# Designing a minibinder for HU-beta

The surface covered on HU-beta, a DNA-binding protein from Burkholderiales, runs from its N-terminus across hydrophobic helix and strand faces to an arm bearing several charged side chains. A 79-residue helical minibinder lies along it, mainly through helices 2 and 3. Every structure and binding verdict here comes from computation rather than experiment.

Target sequence: MNKSELVDVIAADTEISKAAAQRALDSVIENIIKAVTKGDTVQLVGFGSFSTGKRAARTGRNPQTGEEIKIAAATTVKFSAGKAFKEAVHKKKK

Starting binder: SDDYKEEAKELLDEFRERLRKMRKEGKSPEEIRKFAMEQKILFAILFPEYMDEDELNDAMDEMQDEALYVVAEIEKENS

Predicted structure:
């Protein structure tokens, strides 16, 4: 499933237009980014949480040229699955 | 099932294609960082039912790294 397909499902499930579903999904993503950038955690009970992660500075290689490049330390996002969600997924495998 | 591996690969391929296009179009480092963050969150919404937490975060880290390589190239060219 891709983003466009998810938007279609949201629109159908909630009986709103695709445009409104698109705006809602975009707002969810944007606000998770804003919260995580401030160091907050976004917890979605029954699903999981998004929190602030950090990537250390390191040396990488340009995949096109093979040239070494320095990659600065960066703030990123980490996902942690909730217990209820993990249990639901494992139960379906049996 | 293993079907999620093909879907995850397709989304990652689309991410890489869009990243190449943004580079070609002259998008700023800030625009590229934002795009990568948005796509990582979308990935975490779509696949946690199929991928364990470590596998999911490893894929998200790879997406971040690929975007940061492009940002580093742009910043080197502009320095």
């Amino acid at each position: 499933m891709n983003k466009s397909e998810l938007v279609d499902v949201i629109a159908a499930d909630t009986e709103i237009s695709k445009a409104a579903a698109q705006r809602a999904l975009d707002s969810v993503i944007e606000n998770i980014i804003k919260a995580v950038t401030k160091g907050d955690t976004v917890q979605l009970v029954g699903f999981g949480s998004f929190s602030t992660g950090k990537r250390a500075a390191r040396t990488g290689r340009n995949p096109q040229t093979g040239e070494e490049i320095k990659i600065a330390a960066a703030t990123t996002v980490k996902f942690s699955a909730g217990k209820a969600f993990k249990e639901a997924v494992h139960k379906k495998k049996k | 099932s293993d079907d999620y591996k093909e879907e995850a690969k397709e989304l990652l391929d689309e991410f890489r294609e869009r990243l190449r296009k943004m580079r070609k179009e002259g998008k700023s480092p800030e625009e590229i960082r934002k795009f990568a963050m948005e796509q990582k969150i979308l990935f975490a919404i779509l696949f946690p039912e199929y991928m364990d937490e470590d596998e999911l975060n490893d894929a998200m880290d790879e997406m971040q790294d690929e975007a940061l390589y492009v940002v580093a190239e742009i910043e080197k060219e502009n320095s």

Each mutant is made from, and compared with, the working design, meaning the best so far. All edits are to the binder.

## The helix faces and the arm

How does mutant 1, with L to A at position 42 and D to Q at position 61, compare with the working design?

Prediction: It probably underperforms by a wide margin. In helix 2, L42 lies against target K3 and I29, while D61 in helix 3 forms a salt bridge with target R55. The edits remove bulk and charge, but the mutant has no reliable pose to show which loss matters.

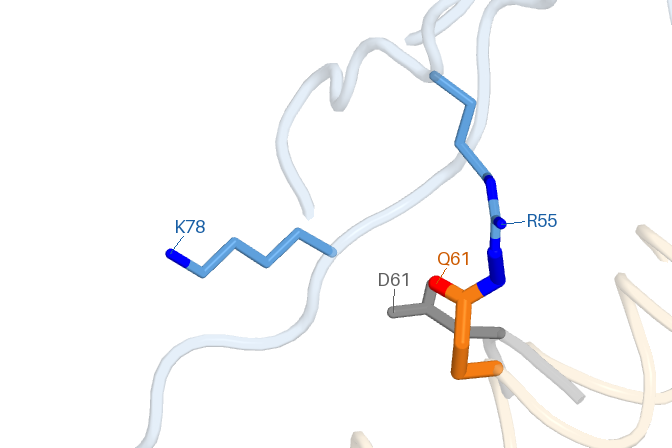
D to Q at position 61 near target R55 and K78, with the old side chain gray, the new one orange and target residues blue. In every panel, a dashed line is a polar contact in that particular model; only those that persist from model to model count as bonds in the text.

Is mutant 2, with I to D at position 41 and E to M at position 53, predicted to be the better binder?

Prediction: No, far worse. Binder I41 nestles among target I29, I32 and I33, and binder E53 bonds with target S80 and K86. The mutant cannot be placed with confidence. Burying a charge among isoleucines is plausibly costly, as is losing the polar bonds.

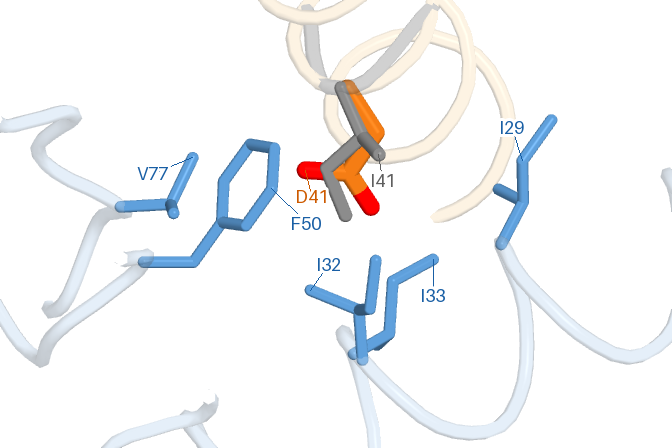
I to D at position 41, overlaid on the earlier pose, with target I29, I32, I33, F50 and V77.

How does mutant 3, with E to F at position 38 and D to W at position 61, alter recognition of the target?

Prediction: Modelled recognition worsens. Binder F38 keeps target I29 and I33 and adds D26 and E30, while binder W61 touches target R55 and T76 without the salt bridge. The extra surface may not repay lost polar bonds, including binder E53's to target S80.

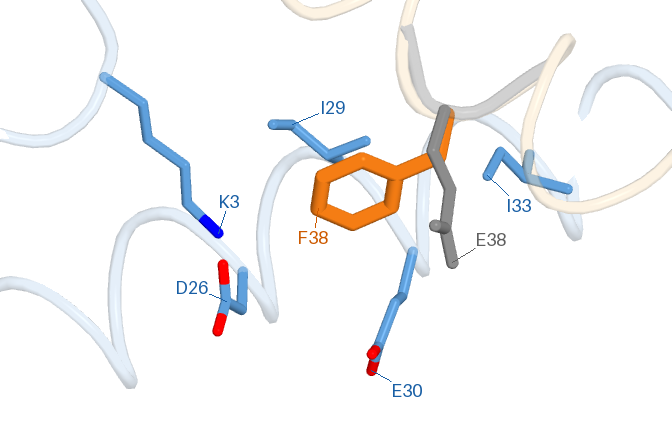
E to F at position 38, with target K3, D26, I29, E30 and I33.

If built, would mutant 4, with L to R at position 56 and D to L at position 65, outbind the working design?

Prediction: Probably not; it would fall short. In helix 3, arginine still touches target F79, as leucine did. Binder L65 stays against target R58 but gives up salt bridges to both R55 and R58, a plausible cost on this basic patch.

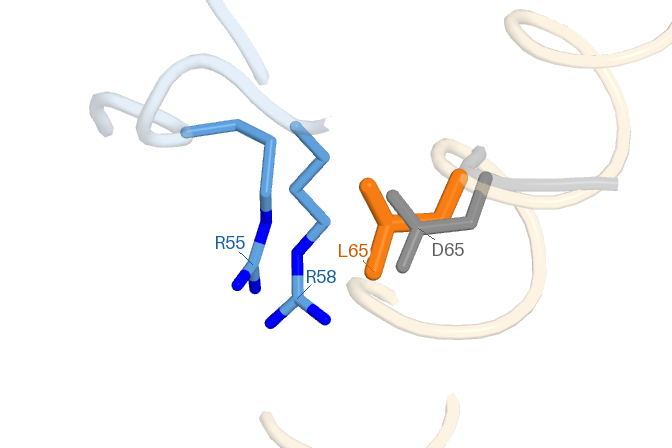
D to L at position 65, with target R55 and R58.

## The aromatic patch and its borders

How does mutant 5, with P to F at position 48 and E to S at position 73, measure up?

Prediction: It probably matches the working design, which stays. Binder F48 retains target F47 and F79 but loses F85. Binder S73 drops the glutamate's hydrogen bond to target N62, suggesting that this bond is dispensable.

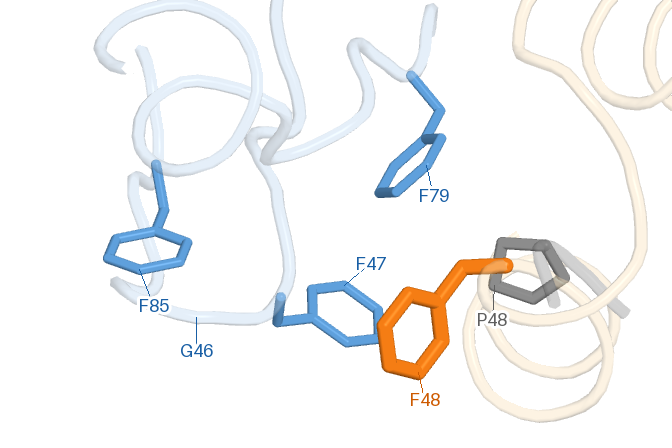
P to F at position 48, with target G46, F47, F79 and F85.

Is mutant 6 predicted to bind better, with E to Q at position 38, A to L at position 44 and E to I at position 49?

Prediction: No, worse. Binder Q38 keeps the same neighbours, and L44 adds target V77 to F50 and F79. However, binder I49 leaves target F85, and binder E53 loses its salt bridge to target K86. The larger residue at 44 may disturb the fit nearby.

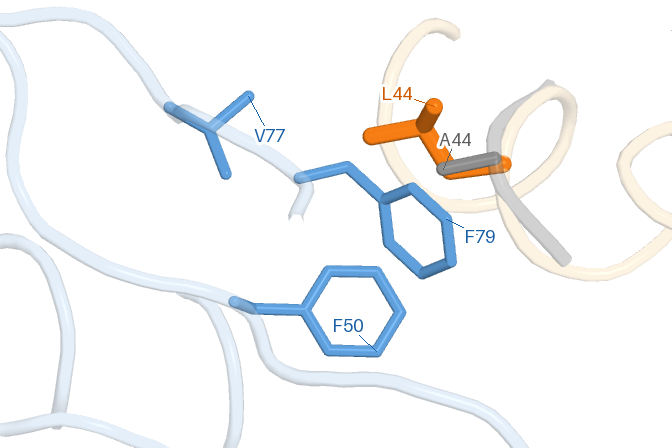
A to L at position 44, with target F50, V77 and F79.

What happens to recognition in mutant 7, with N to E at position 57 and D to Y at position 61?

Prediction: It is expected to worsen. Binder N57 hydrogen-bonds to the backbone of target F79, whereas glutamate, which lacks a side-chain donor, makes no lasting contact. Binder Y61 touches target R55 without pairing charges. Either loss could contribute.

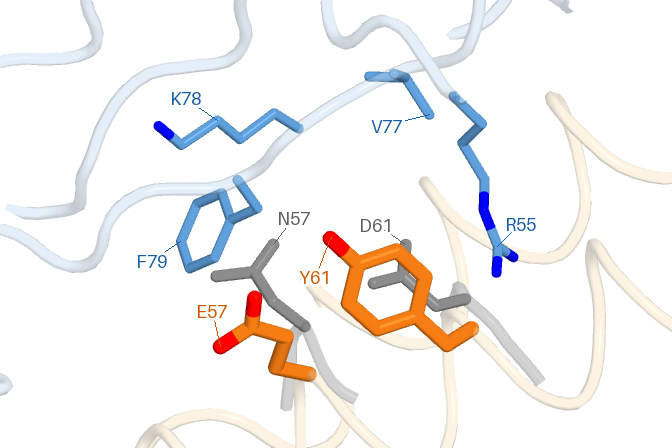
D to Y at position 61 and N to E at position 57, with target R55, V77, K78 and F79.

Would mutant 8, with K to Y at position 34 and P to A at position 48, beat the working design at binding if made?

Prediction: Most likely, yes. Binder K34 has no stable partner, but tyrosine rests against target I33, perhaps extending the hydrophobic cover. Binder A48 keeps target F47 and F79 while losing F85, and binder E53 shifts its hydrogen bond from target S80 to the A81 backbone. Both edits enter the working design.

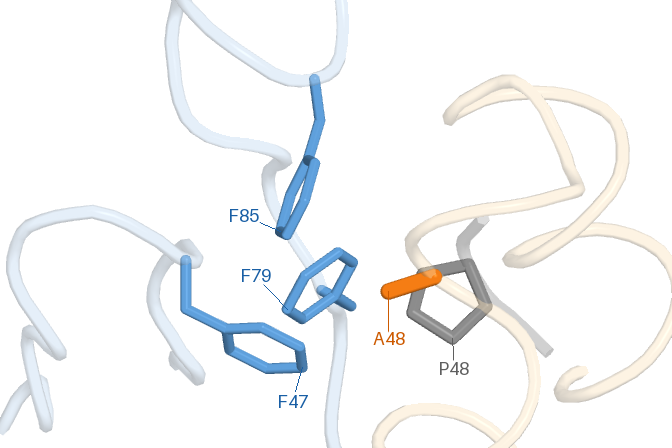
P to A at position 48, with target F47, F79 and F85.

How does mutant 9 fare, with A to I at position 44, E to I at position 53 and D to Q at position 61?

Prediction: It probably underperforms the working design. Binder I44 gains target F47, but the other edits remove the salt bridges to target K86 and R55. Backbone hydrogen bonds to target A81 and F79 also vanish. As in mutant 6, enlarging position 44 accompanies lost polar contacts.

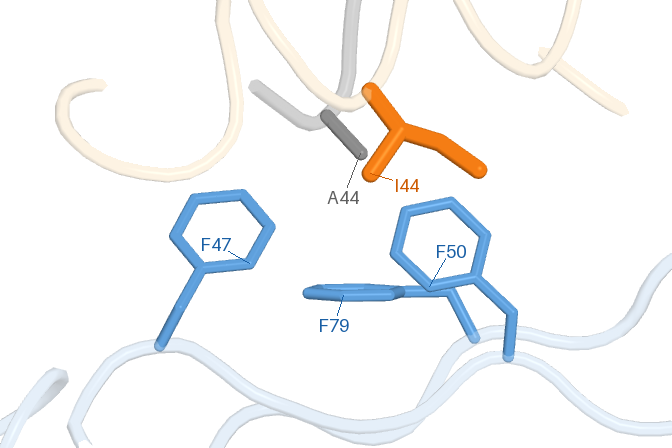
A to I at position 44, with target F47, F50 and F79.

## Around the target's strands and helices

Is mutant 10 the better predicted binder, with R to K at position 33, K to Q at position 40 and E to L at position 73?

Prediction: Yes, better. Neither residue at binder position 33 holds the target. Binder Q40 preserves the hydrogen bond to target T76 but loses V77, and binder L73 keeps target I69 while releasing N62. Binder Q64 gains a bond to the target T75 backbone. These small shifts do not single out a cause, and all three edits are carried forward.

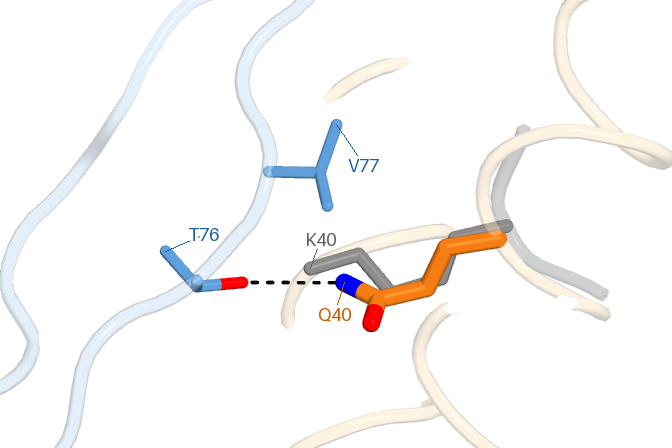
K to Q at position 40, with target T76 and V77.

How does recognition respond in mutant 11, with Y to K at position 34 and E to R at position 38?

Prediction: Modelled recognition is essentially unchanged. Both new side chains form salt bridges with target E30. These may offset losing the tyrosine's contact with target I33 and binder D61's salt bridge to target R55. Neither edit is kept.

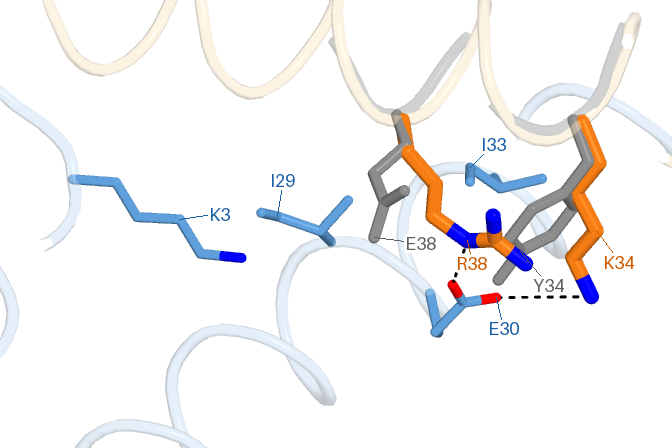
E to R at position 38 and Y to K at position 34, with target K3, I29, E30 and I33.

Assuming mutant 12 were built, with E to D at position 7 and Q to I at position 64, would it outbind the working design?

Prediction: Most likely, yes. In helix 1, D7 keeps the hydrogen bond to the backbone of target M1 and also nestles against that residue. Binder I64 trades hydrogen bonds to target T75 and T76 for nonpolar contact with R55 and T76, whose carbon atoms may suit it. Binder Q40 gains a bond to the target V77 backbone. This becomes the working design.

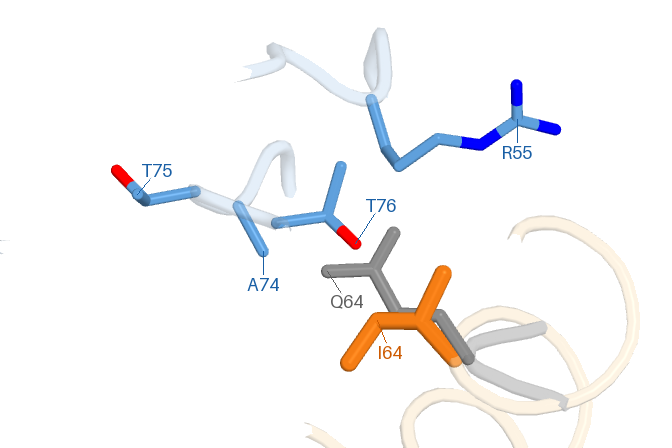
Q to I at position 64, with target R55, A74, T75 and T76.

Where does mutant 13 stand, with Q to K at position 40 and I to P at position 41?

Prediction: It probably falls far behind the working design. Binder K40 retains all the glutamine's contacts. Binder P41 keeps target I29, I32 and F50 but loses I33 and V77. Proline is the likelier culprit, since it fills less space and can distort helix 2.

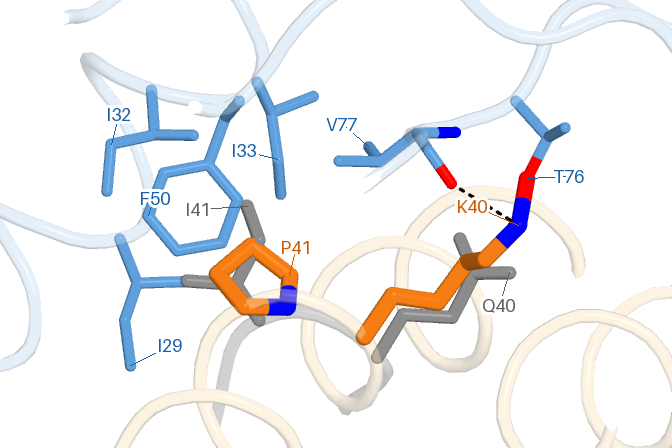
I to P at position 41 and Q to K at position 40, with target I29, I32, I33, F50, T76 and V77.

## The rim and neighbouring contacts

Is mutant 14, with F to L at position 47 and E to Q at position 55, predicted to bind better?

Prediction: No, comparably. Binder F47 only grazes target M1, and leucine has no lasting contact. Neither residue at binder position 55 engages the target, which may explain the tolerance. The working design stays.

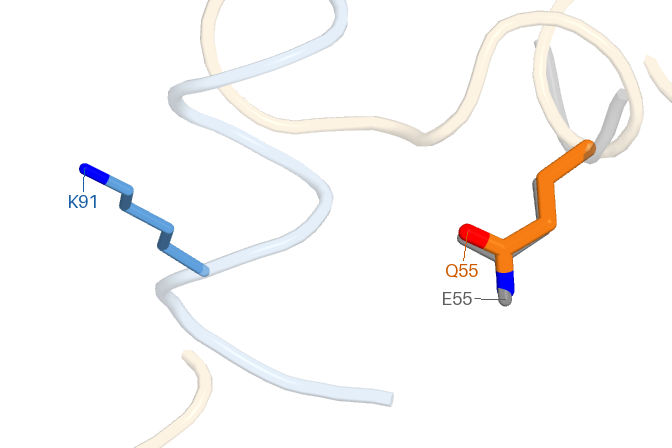
E to Q at position 55, with target K91.

How does mutant 15 alter recognition, with E to L at position 38, L to S at position 46 and E to A at position 49?

Prediction: Computed recognition worsens. Binder L38 loses target I33, and binder A49 merely brushes target F85. Binder S46 replaces leucine's cover of target M1, N2 and L6 with a hydrogen bond to the M1 backbone, while binder D7 loses its own bond there. Thinner packing may explain the decline.

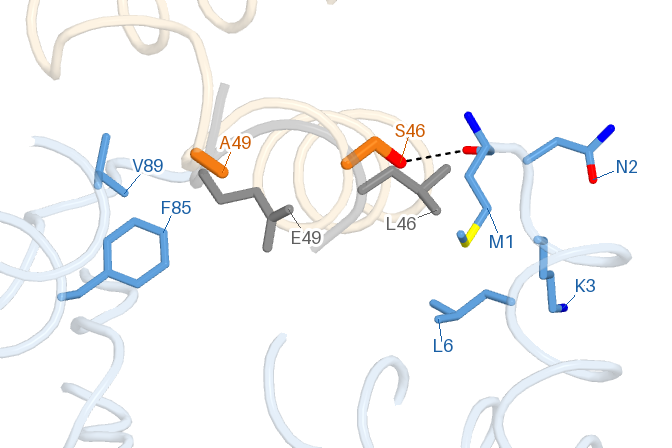
L to S at position 46 and E to A at position 49, with target M1, N2, K3, L6, F85 and V89.

If made, would mutant 16, with E to L at position 38 and I to Q at position 64, bind better than the working design?

Prediction: Probably not; it would fall far short. Binder L38 keeps target I29 and I33. Binder Q64 hydrogen-bonds to target R55, T75 and T76, but binder Q40 loses its bond to the target V77 backbone. Together with mutant 12, this suggests isoleucine suits position 64, although the contacts do not explain so large a drop.

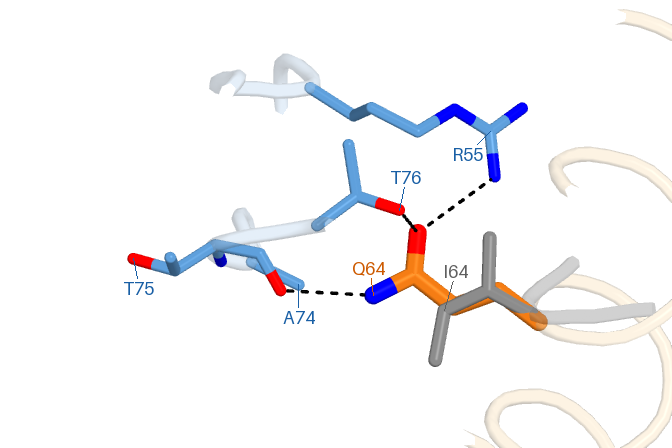
I to Q at position 64, with target R55, A74, T75 and T76.

How does mutant 17, with E to L at position 49 and D to H at position 52, compare?

Prediction: It probably matches the working design. Binder L49 touches target F85 just as glutamate does, so charge seems unnecessary there. In the binder's loop, position 52 only skims the target, at V89 before and H90 after. Neither edit is kept.

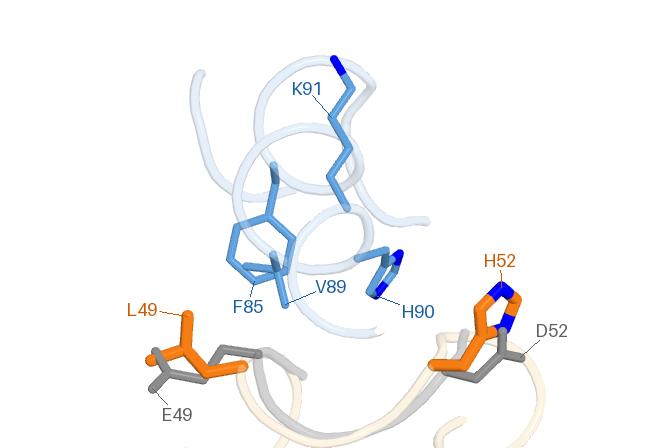
E to L at position 49 and D to H at position 52, with target F85, V89, H90 and K91.

## What HU-beta wants from a binder

The best design overall is mutant 12, which combines the edits of mutants 8, 10 and 12. It has a confidently modelled interface and is predicted to bind far better than the start.

Final binder: SDDYKEDAKELLDEFRERLRKMRKEGKSPEEIKYFAMEQQILFAILFAEYMDEDELNDAMDEMIDEALYVVALIEKENS

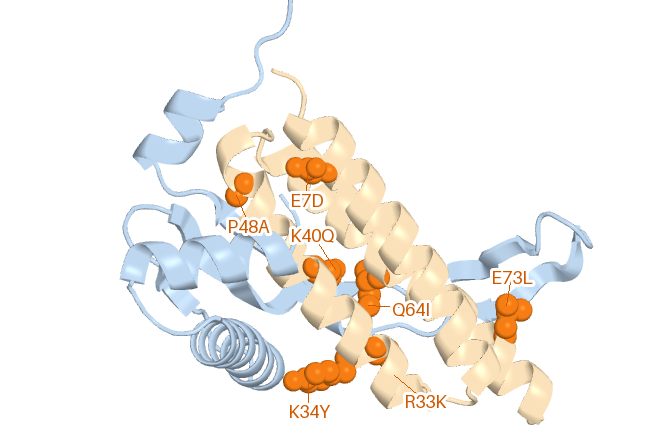
The final complex, with the target pale blue, the binder pale orange and side chains that differ from the start as orange spheres.

Because edits always come in groups, preferences at single positions remain inferences. The predictions favor a hydrophobic centre on binder helix 2, with I41 among the target's isoleucines, L42 and L46 toward its N-terminus, and small residues at 44 and 48 against its phenylalanines. Tyrosine at 34 extends that cover, though basic residues at 34 and 38 facing target E30 do about as well. Position 49 accepts glutamate or leucine against target F85.

Along the target's strands, the predictions favor hydrogen-bonding side chains at binder positions 40 and 57, and nonpolar ones at 56, 64 and 73. They also favor acidic binder residues facing basic target residues, with E53 toward K86, and D61 and D65 toward the patch around R55.

The edits to avoid are those seen only in mutants predicted to bind worse. They include charge or proline at 41, bulk at 44, smaller residues at 42 or 46, and uncharged replacements at 38, 53, 61 or 65.